Edits to a minibinder against an octopus universal stress protein

The target is Universal stress protein in QAH/OAS sulfhydrylase 3'region isoform X1, from Octopus.

Target sequence: MAQERTIVIAVDGSSDSEYAFNWTIENILKENDYLICAHCPEPMPLTTGDPVTISNQFKVIEDGVQHLIAKFAEILKKKSIKGKVLRLTGKPKEAIIAASKEEKANMIVTGTRGLGIVGRTILGSVSDYVAHNAQIPVVIVRKE

Starting binder: DEEFIRIPRLVAEQIADSFEDALEEGDYKQAVFLIKLARGLKRMVRAARRESTDPDERRQASRIISMLLAVERRFREAAGSGNAEEMLRYENQ

The predicted pose of the binder on its target:
């Protein structure tokens, strides 16, 4: 049987990550590849509040996360793509690399930007960190 | 049922991570806040465990409680190692 390649793609619901996801399916993914869609939401700061209030805030964020996960899981199913969607915890940049190691990925794919970075060709913190620290090939997909 | 366990687990995990960060940074006001939060969450999870009839839910609740107890143990260790006066000052506020 042919050796399966494992590709981890970072997704966060942004237009850049959705573009990267679609581009990967069309241009990178091969028939026997295993695609892991990894999502790691930014940790919510724990600065004030009580357990009930904080739990309600976490529930709101987690409901959004589960909706995003379900969206990608449905896409994988409809397109008959071998893979899964992973909900990661911790700091996104570190979590993506850790997941790629745990899953023994052959490649990591990211978009160019995440949160808050304005301007031209500046990489977001996740894609920049992954490009400098990953021990496997990294593909950064530019939107356009 | 899944929300009843999954959300507290996520909160407990972040409390534990944030508590270690606060200790490393010397942010003792934050460390004490996180301990108070851990104690409150532990009470909530214990109450939920008491009401649960599902053995798996009860087992998962116990794991969350154990995680929060480990955070409280870390606090006692830090308080005993020379940071006691500053941490106790914030705890009493």
């Amino acid at each position: 049987m042919a050796q399966e390649r494992t590709i981890v793609i970072a997704v966060d619901g942004s237009s850049d990550s959705e573009y990267a996801f679609n581009w990967t399916i069309e241009n990178i993914l091969k028939e026997n590849d295993y695609l892991i869609c990894a999502h790691c939401p930014e940790p919510m700061p724990l600065t004030t509040g009580d357990p009930v209030t904080i739990s309600n805030q976490f529930k709101v964020i987690e409901d959004g996360v589960q909706h995003l996960i379900a969206k990608f899981a449905e896409i994988l199913k409809k397109k008959s793509i071998k893979g899964k969607v992973l909900r990661l915890t911790g700091k996104p940049k570190e979590a993506i690399i850790a997941a790629s190691k745990e899953e023994k990925a052959n490649m990591i794919v990211t978009g160019t930007r995440g949160l808050g970075i304005v301007g031209r060709t500046i990489l977001g913190s996740v894609s920049d960190y992954v490009a400098h620290n990953a021990q496997i090939p990294v593909v950064i997909v530019r939107k356009e | 049922d899944e929300e009843f366990i999954r959300i507290p687990r996520l909160v407990a995990e972040q409390i534990a991570d944030s508590f270690e960060d606060a200790l490393e940074e010397g942010d003792y006001k934050q460390a004490v806040f996180l301990i108070k939060l851990a104690r409150g969450l532990k009470r909530m999870v214990r109450a939920a465990r008491r009401e649960s009839t599902d053995p798996d839910e009860r087992r998962q609740a116990s794991r969350i409680i154990s995680m929060l107890l480990a955070v409280e143990r870390r606090f006692r260790e830090a308080a005993g190692s020379g940071n006691a006066e500053e941490m106790l000052r914030y705890e009493n506020q």

Every structure here, and every rise, fall or lack of change in binding, is computed rather than measured.

The first trial changes the binder's Glu13 to Ile and Asp17 to Tyr on helix 1, and Ala31 to Gln and Phe33 to Val on helix 2. Glu13 grazes the target's Thr89, Phe33 lies across its Leu46, Thr47 and Thr48, and the other two have no steady partner. With these edits, binding would probably improve, and this design becomes the parent. Ile13 settles against Thr89 and Tyr17 against Gly90, while Val33 keeps only Thr48 and Gln31 stays free. Better cover of the Thr89 loop may help, but no single edit can be credited.

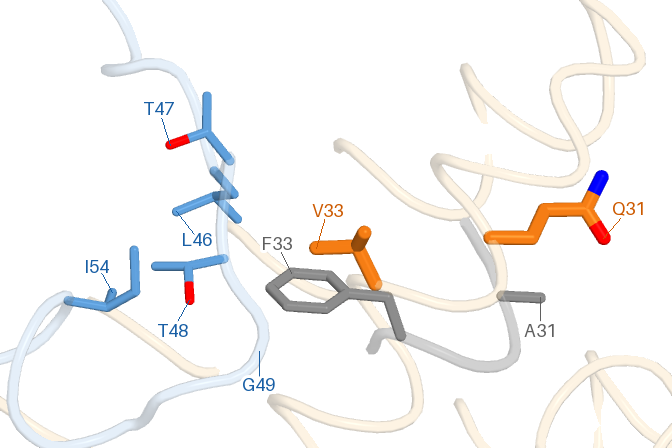
Phe33 to Val and Ala31 to Gln near target Leu46, Thr47 and Thr48, with old side chains gray, new ones orange and target residues blue. These views use one predicted model apiece and draw its polar contacts as dashes; some don't hold up in repeat predictions, and the text doesn't count them.

Next come Ile7 to Thr, Ile15 to Val and Leu37 to Ala. Ile7 rests on the target helix at Ser55, Phe58, Lys59 and Glu62, Ile15 brushes target Leu46, and Leu37 nestles among target Leu46, Gly49, Pro51 and Ile54. Predicted binding falls far below the parent's. Thr7 and Ala37 only skim the surface, while Val15 behaves much as before. Shrinking two well-seated hydrophobic side chains is the likely cost.

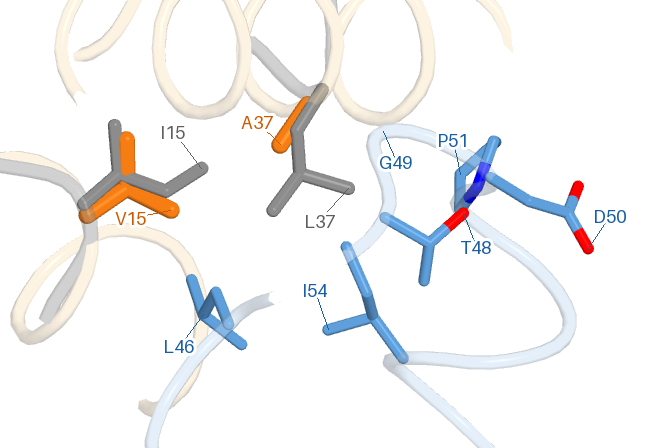
Leu37 to Ala and Ile15 to Val beside target Leu46, Gly49, Pro51 and Ile54.

The third trial makes Ile7 to Met, Leu34 to Ile, Leu37 to Tyr and Gly40 to Leu. Besides the anchors at 7 and 37, this affects Leu34, which leans on target Leu46, and Gly40, just within reach of target Pro51. Binding is presumably much reduced, and no reliable complex emerges. The added bulk at 37 and 40 may crowd the target's loop, though there are no contacts to confirm it.

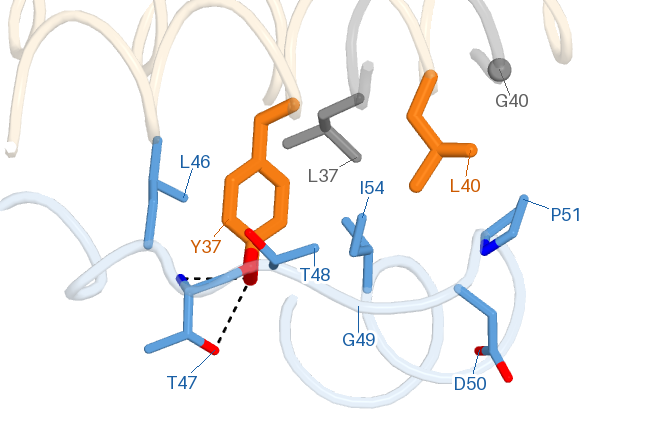
Leu37 to Tyr and Gly40 to Leu by the target stretch from Leu46 to Ile54.

The fourth combines Glu3 to Tyr, Leu10 to Val, Asp21 to Asn and Lys36 to Arg. Glu3 and Asp21 form salt bridges with target Lys59 and Lys91 respectively, Leu10 sits against target Phe58, Glu62 and Arg87, and Lys36 grazes target Gly49. Relative to the parent, the variant shows a large predicted loss of affinity. Both bridges go, although Tyr3 still touches Lys59, Val10 keeps the same neighbours and Arg36 stays marginal. The lost charge pairs or a poorer fit at 10 could be responsible.

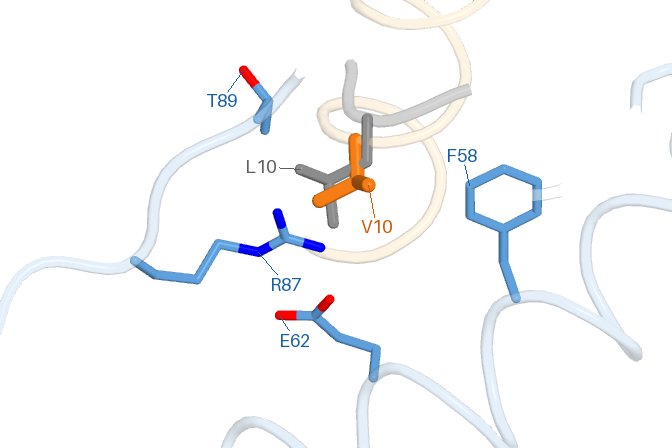
Leu10 to Val facing target Phe58, Glu62, Arg87 and Thr89.

Then come Glu3 to Ile, Tyr17 to Asp and Lys36 to Thr, replacing the partner of target Lys59, the ring over target Gly90 and the light contact with target Gly49. These edits are expected to leave binding about as it is, and the parent stays. Ile3 lies along Lys59, Asp17 hardly reaches Gly90, and Thr36 sits more firmly on Gly49. Neither the Glu3 salt bridge nor the Tyr17 ring seems essential here, though gains and losses may cancel.

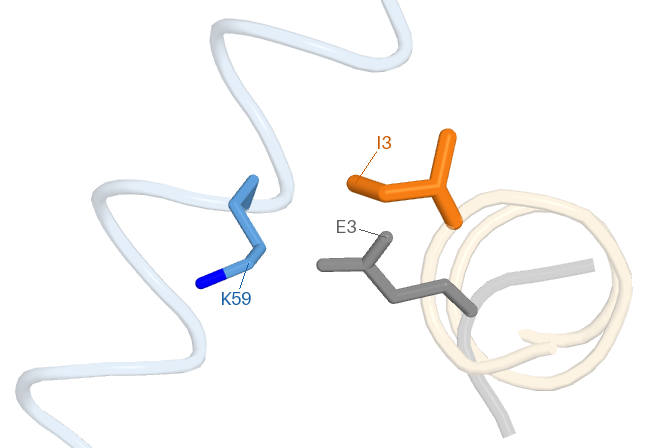
Glu3 to Ile next to target Lys59.

The sixth trial makes Glu3 to Gln, Leu10 to Val, Tyr17 to Ala and Leu37 to Ala, at positions facing the target's Lys59, Phe58, Gly90 and Pro51 regions respectively. Binding would probably be badly compromised. Gln3 and Ala17 have no steady partner, Val10 retains only Phe58, and Ala37 only Gly49. Since 3 and 17 have just tolerated other changes, the shortened leucines are the stronger suspects.

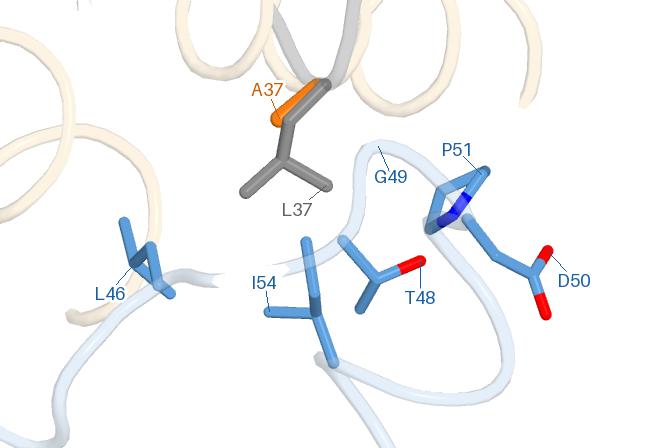
Leu37 to Ala beside target Leu46, Gly49, Pro51 and Ile54.

The seventh brings Glu3 to Ala, Leu10 to Tyr, Leu34 to Tyr and Leu37 to Met. Glu3 pairs with target Lys59, and the leucines cover target Phe58, Leu46 and Ile54. Computed binding drops steeply, with no dependable placement of the binder. Tyrosines may be too large for sites fitted to leucine, but the edits cannot be separated.

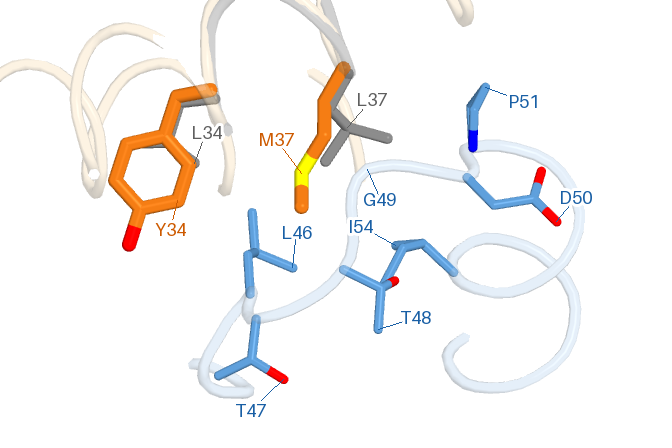
Leu37 to Met and Leu34 to Tyr near target Leu46, Pro51 and Ile54.

The eighth trial is Arg6 to Tyr alone. On helix 1, Arg6 forms a salt bridge with target Glu62 but also lies close to the positive target Arg87. With this edit applied, binding is presumably enhanced, and the variant becomes the parent. Tyr6 hydrogen bonds to Glu62 and rests against it. A neutral ring apparently suits this spot of mixed charge, keeping a polar link to the acid without repelling the arginine.

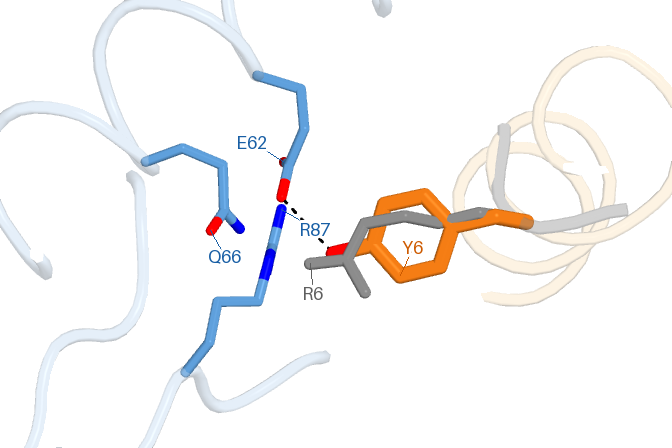
Arg6 to Tyr among target Glu62, Gln66 and Arg87.

Leu10 to Asn follows, replacing the side chain seated among target Phe58, Glu62 and Arg87. Compared with the parent, this binder shows a large loss of predicted affinity. Asn10 holds on only to Phe58, and a new hydrogen bond from Tyr6 to Arg87 does not make up for it. The site seems to need leucine's reach and hydrophobic shape, which would also fit the earlier results with valine and tyrosine.

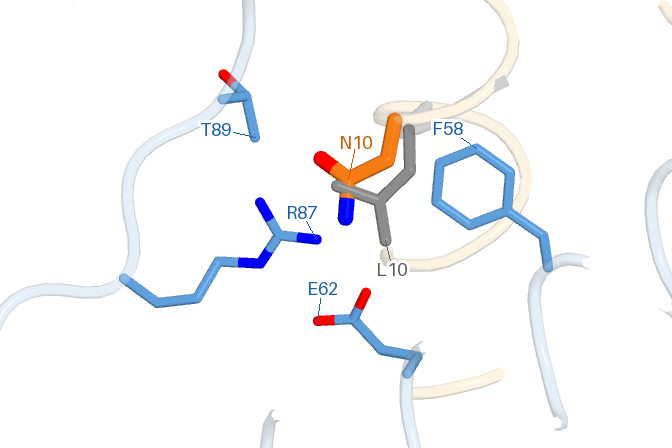
Leu10 to Asn facing target Phe58, Glu62, Arg87 and Thr89.

The tenth trial changes the binder's Met44 to Leu, where helix 2 meets target Pro51. The edit is expected to leave binding essentially unchanged, and it is not kept. Leu44 touches the same proline, so either aliphatic side chain seems able to cover that ring.

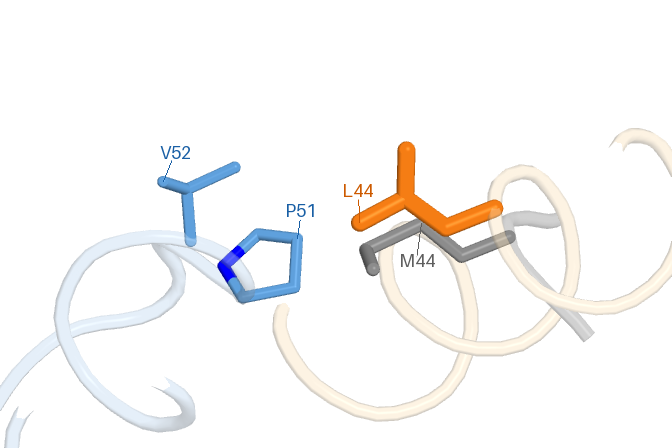
Binder Met44 to Leu near target Pro51 and Val52.

The eleventh combines Glu3 to Gln, Ile7 to Pro, Tyr17 to Leu and Met44 to Phe. Glu3 and Ile7 face the target helix around Lys59, Tyr17 now spans target Gly90 and Lys91, and Met44 covers target Pro51. Binding would probably suffer severely, and the binder finds no convincing position. Pro7 is a plausible culprit, since it removes a broad contact and may distort helix 1, but it is not tested alone.

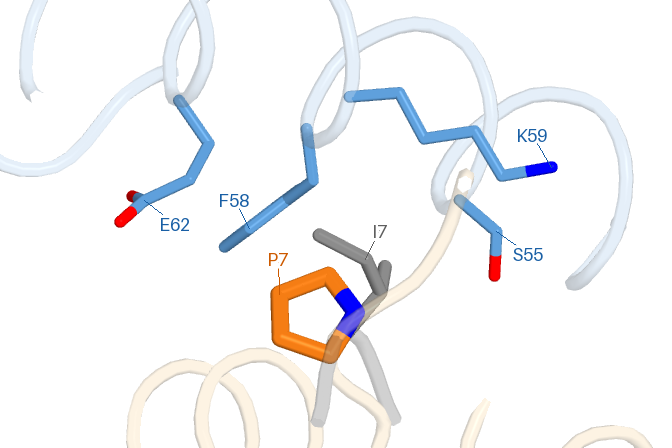
Ile7 to Pro, with the variant laid onto the parent's pose, by target Ser55, Phe58, Lys59 and Glu62.

The twelfth makes Pro8 to Ala, Ile15 to Ala and Met44 to Leu. Pro8 has no steady target contact, Ile15 brushes target Leu46, and Met44 rests on target Pro51. Predicted binding goes up, and this becomes the parent. The new residues have the same partners as the old, so contacts do not explain the gain. Leu44 alone was neutral, which points toward the alanines. They may make helix 1 more regular, particularly by removing a proline.

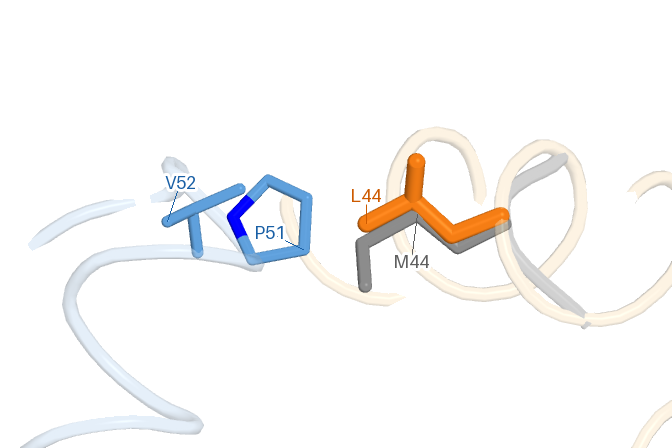
Binder Met44 to Leu beside target Pro51 and Val52.

Next are Leu23 to Val on helix 1, Tyr28 to His on helix 2, and Gly26 to Lys and Ser52 to Ala in the binder's loops. None of the old residues steadily touches the target. Binding is presumably maintained, and the parent stays. The replacements also remain clear of the interface, which probably explains the indifference.

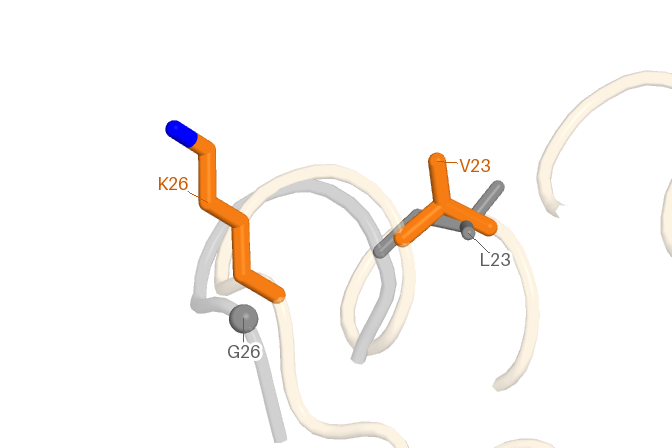
Leu23 to Val and Gly26 to Lys, with no target residue close enough to draw.

The fourteenth trial is Val11 to Pro, in the middle of helix 1, where the valine lies against target Ile54 and Phe58. Set against the parent, modelled affinity is far lower. Pro11 keeps only Phe58, and packing is also lost between the binder's Tyr6, Leu10 and Tyr17 and the target's Glu62, Arg87 and Pro43 respectively. Proline cannot donate a backbone hydrogen bond, and such scattered losses suggest that it disturbs the whole helix.

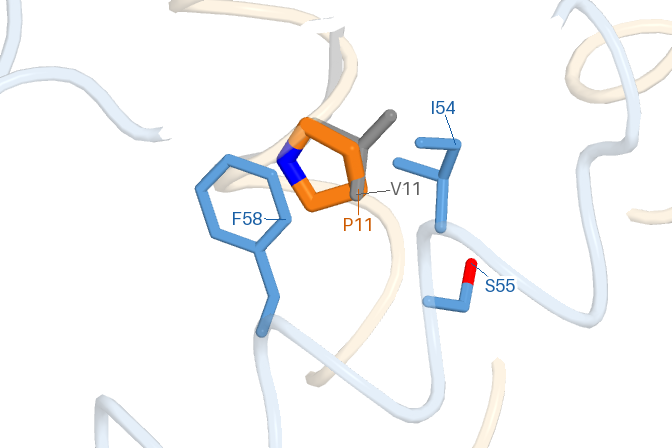
Val11 to Pro opposite target Ile54, Ser55 and Phe58.

The fifteenth makes Ile7 to Glu, Leu10 to Ile, Val11 to Ala and Leu37 to Glu. The first three surround target Phe58, and Leu37 contacts target Gly49, Pro51 and Ile54. These edits are expected to weaken binding greatly, and no trustworthy complex forms. Putting carboxylates on a largely hydrophobic surface is probably costly, and the changes at 10 and 11 may loosen the fit further.

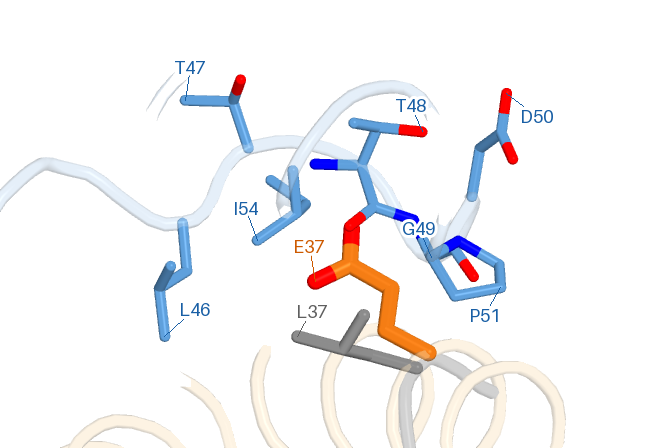
Leu37 to Glu, with the variant laid onto the parent's pose, near target Gly49, Pro51 and Ile54.

Then come Tyr6 to Arg, Gln14 to His, Tyr17 to Asp and Gln31 to Ala. Tyr6 engages target Glu62, Tyr17 covers target Pro43, Gly90 and Lys91, and Gln31 is free. Gln14 fits among target Pro43, Leu46 and Phe58 and hydrogen bonds to the backbone of target Met44. Binding would probably be heavily compromised. His14 preserves the glutamine's contacts and Ala31 stays free, but Arg6 scarcely reaches Glu62 and Asp17 loses its hold. Undoing Tyr6 likely contributes, and Tyr17 may matter more in this parent, though His14 cannot be excluded.

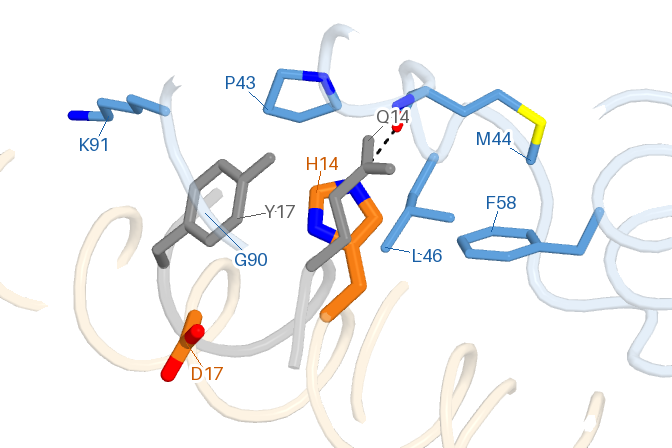
Gln14 to His and Tyr17 to Asp near target Pro43, Met44, Leu46, Phe58, Gly90 and Lys91.

The seventeenth trial pairs Val11 to Ile, over target Ile54 and Phe58, with Ala47 to Glu, Ile64 to Val and Leu69 to Glu, all away from the interface. Predicted binding is about level with the parent's, and the edits are not kept. Ile11 also reaches target Ser55, while the others still touch nothing on the target. There seems to be room for another methyl group at 11, without evident benefit.

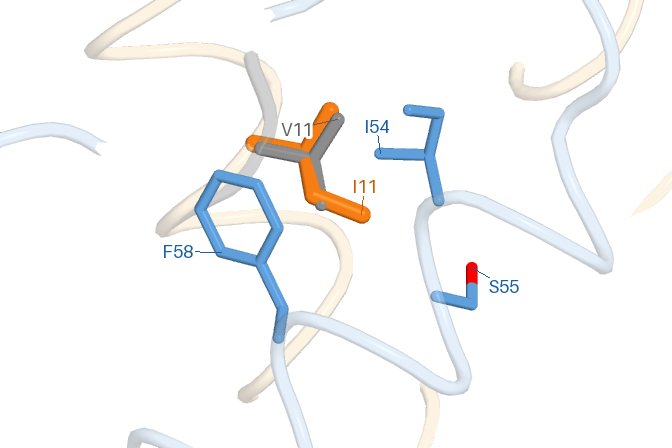
Val11 to Ile opposite target Ile54, Ser55 and Phe58.

The best design is therefore the one from the twelfth trial, predicted to bind far better than the start and with a confidently modelled interface. It carries Arg6 to Tyr, Pro8 to Ala, Glu13 to Ile, Ile15 to Ala, Asp17 to Tyr, Ala31 to Gln, Phe33 to Val and Met44 to Leu.

Final binder: DEEFIYIARLVAIQAAYSFEDALEEGDYKQQVVLIKLARGLKRLVRAARRESTDPDERRQASRIISMLLAVERRFREAAGSGNAEEMLRYENQ

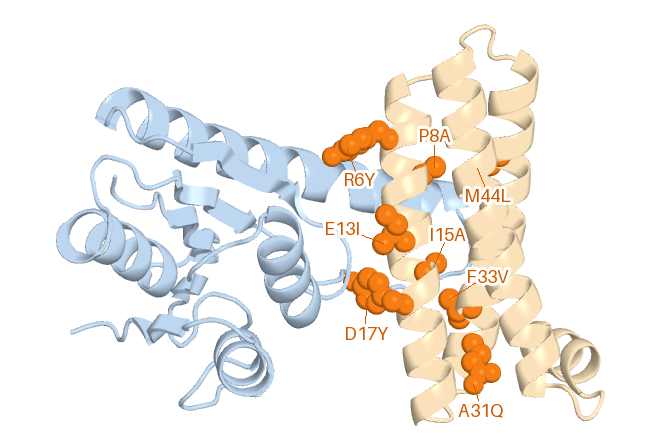
The whole final complex, with the target pale blue, the binder pale orange and side chains that differ from the start as orange spheres.

For this target, the predictions favor close-fitting aliphatic side chains on two binder helices. Ile7, Leu10 and Val or Ile at 11 surround target Phe58, while Leu34, Leu37 and Leu or Met at 44 cover target Leu46, Ile54 and Pro51. Every variant altering 7, 10, 34 or 37 fares far worse, though only Leu10 is tested alone. Around this core, the favored design has a neutral tyrosine at 6 by target Glu62, Ile13 and Tyr17 over the loop from target Thr89 to Lys91, Gln14 and Gln30 hydrogen bonding to the target backbone, and Asp21 paired with target Lys91. The Glu3 salt bridge looks negotiable, as do the distant positions sampled. The predictions argue against proline within helix 1, a positive charge beside target Arg87, and making the core side chains smaller, polar or much bulkier.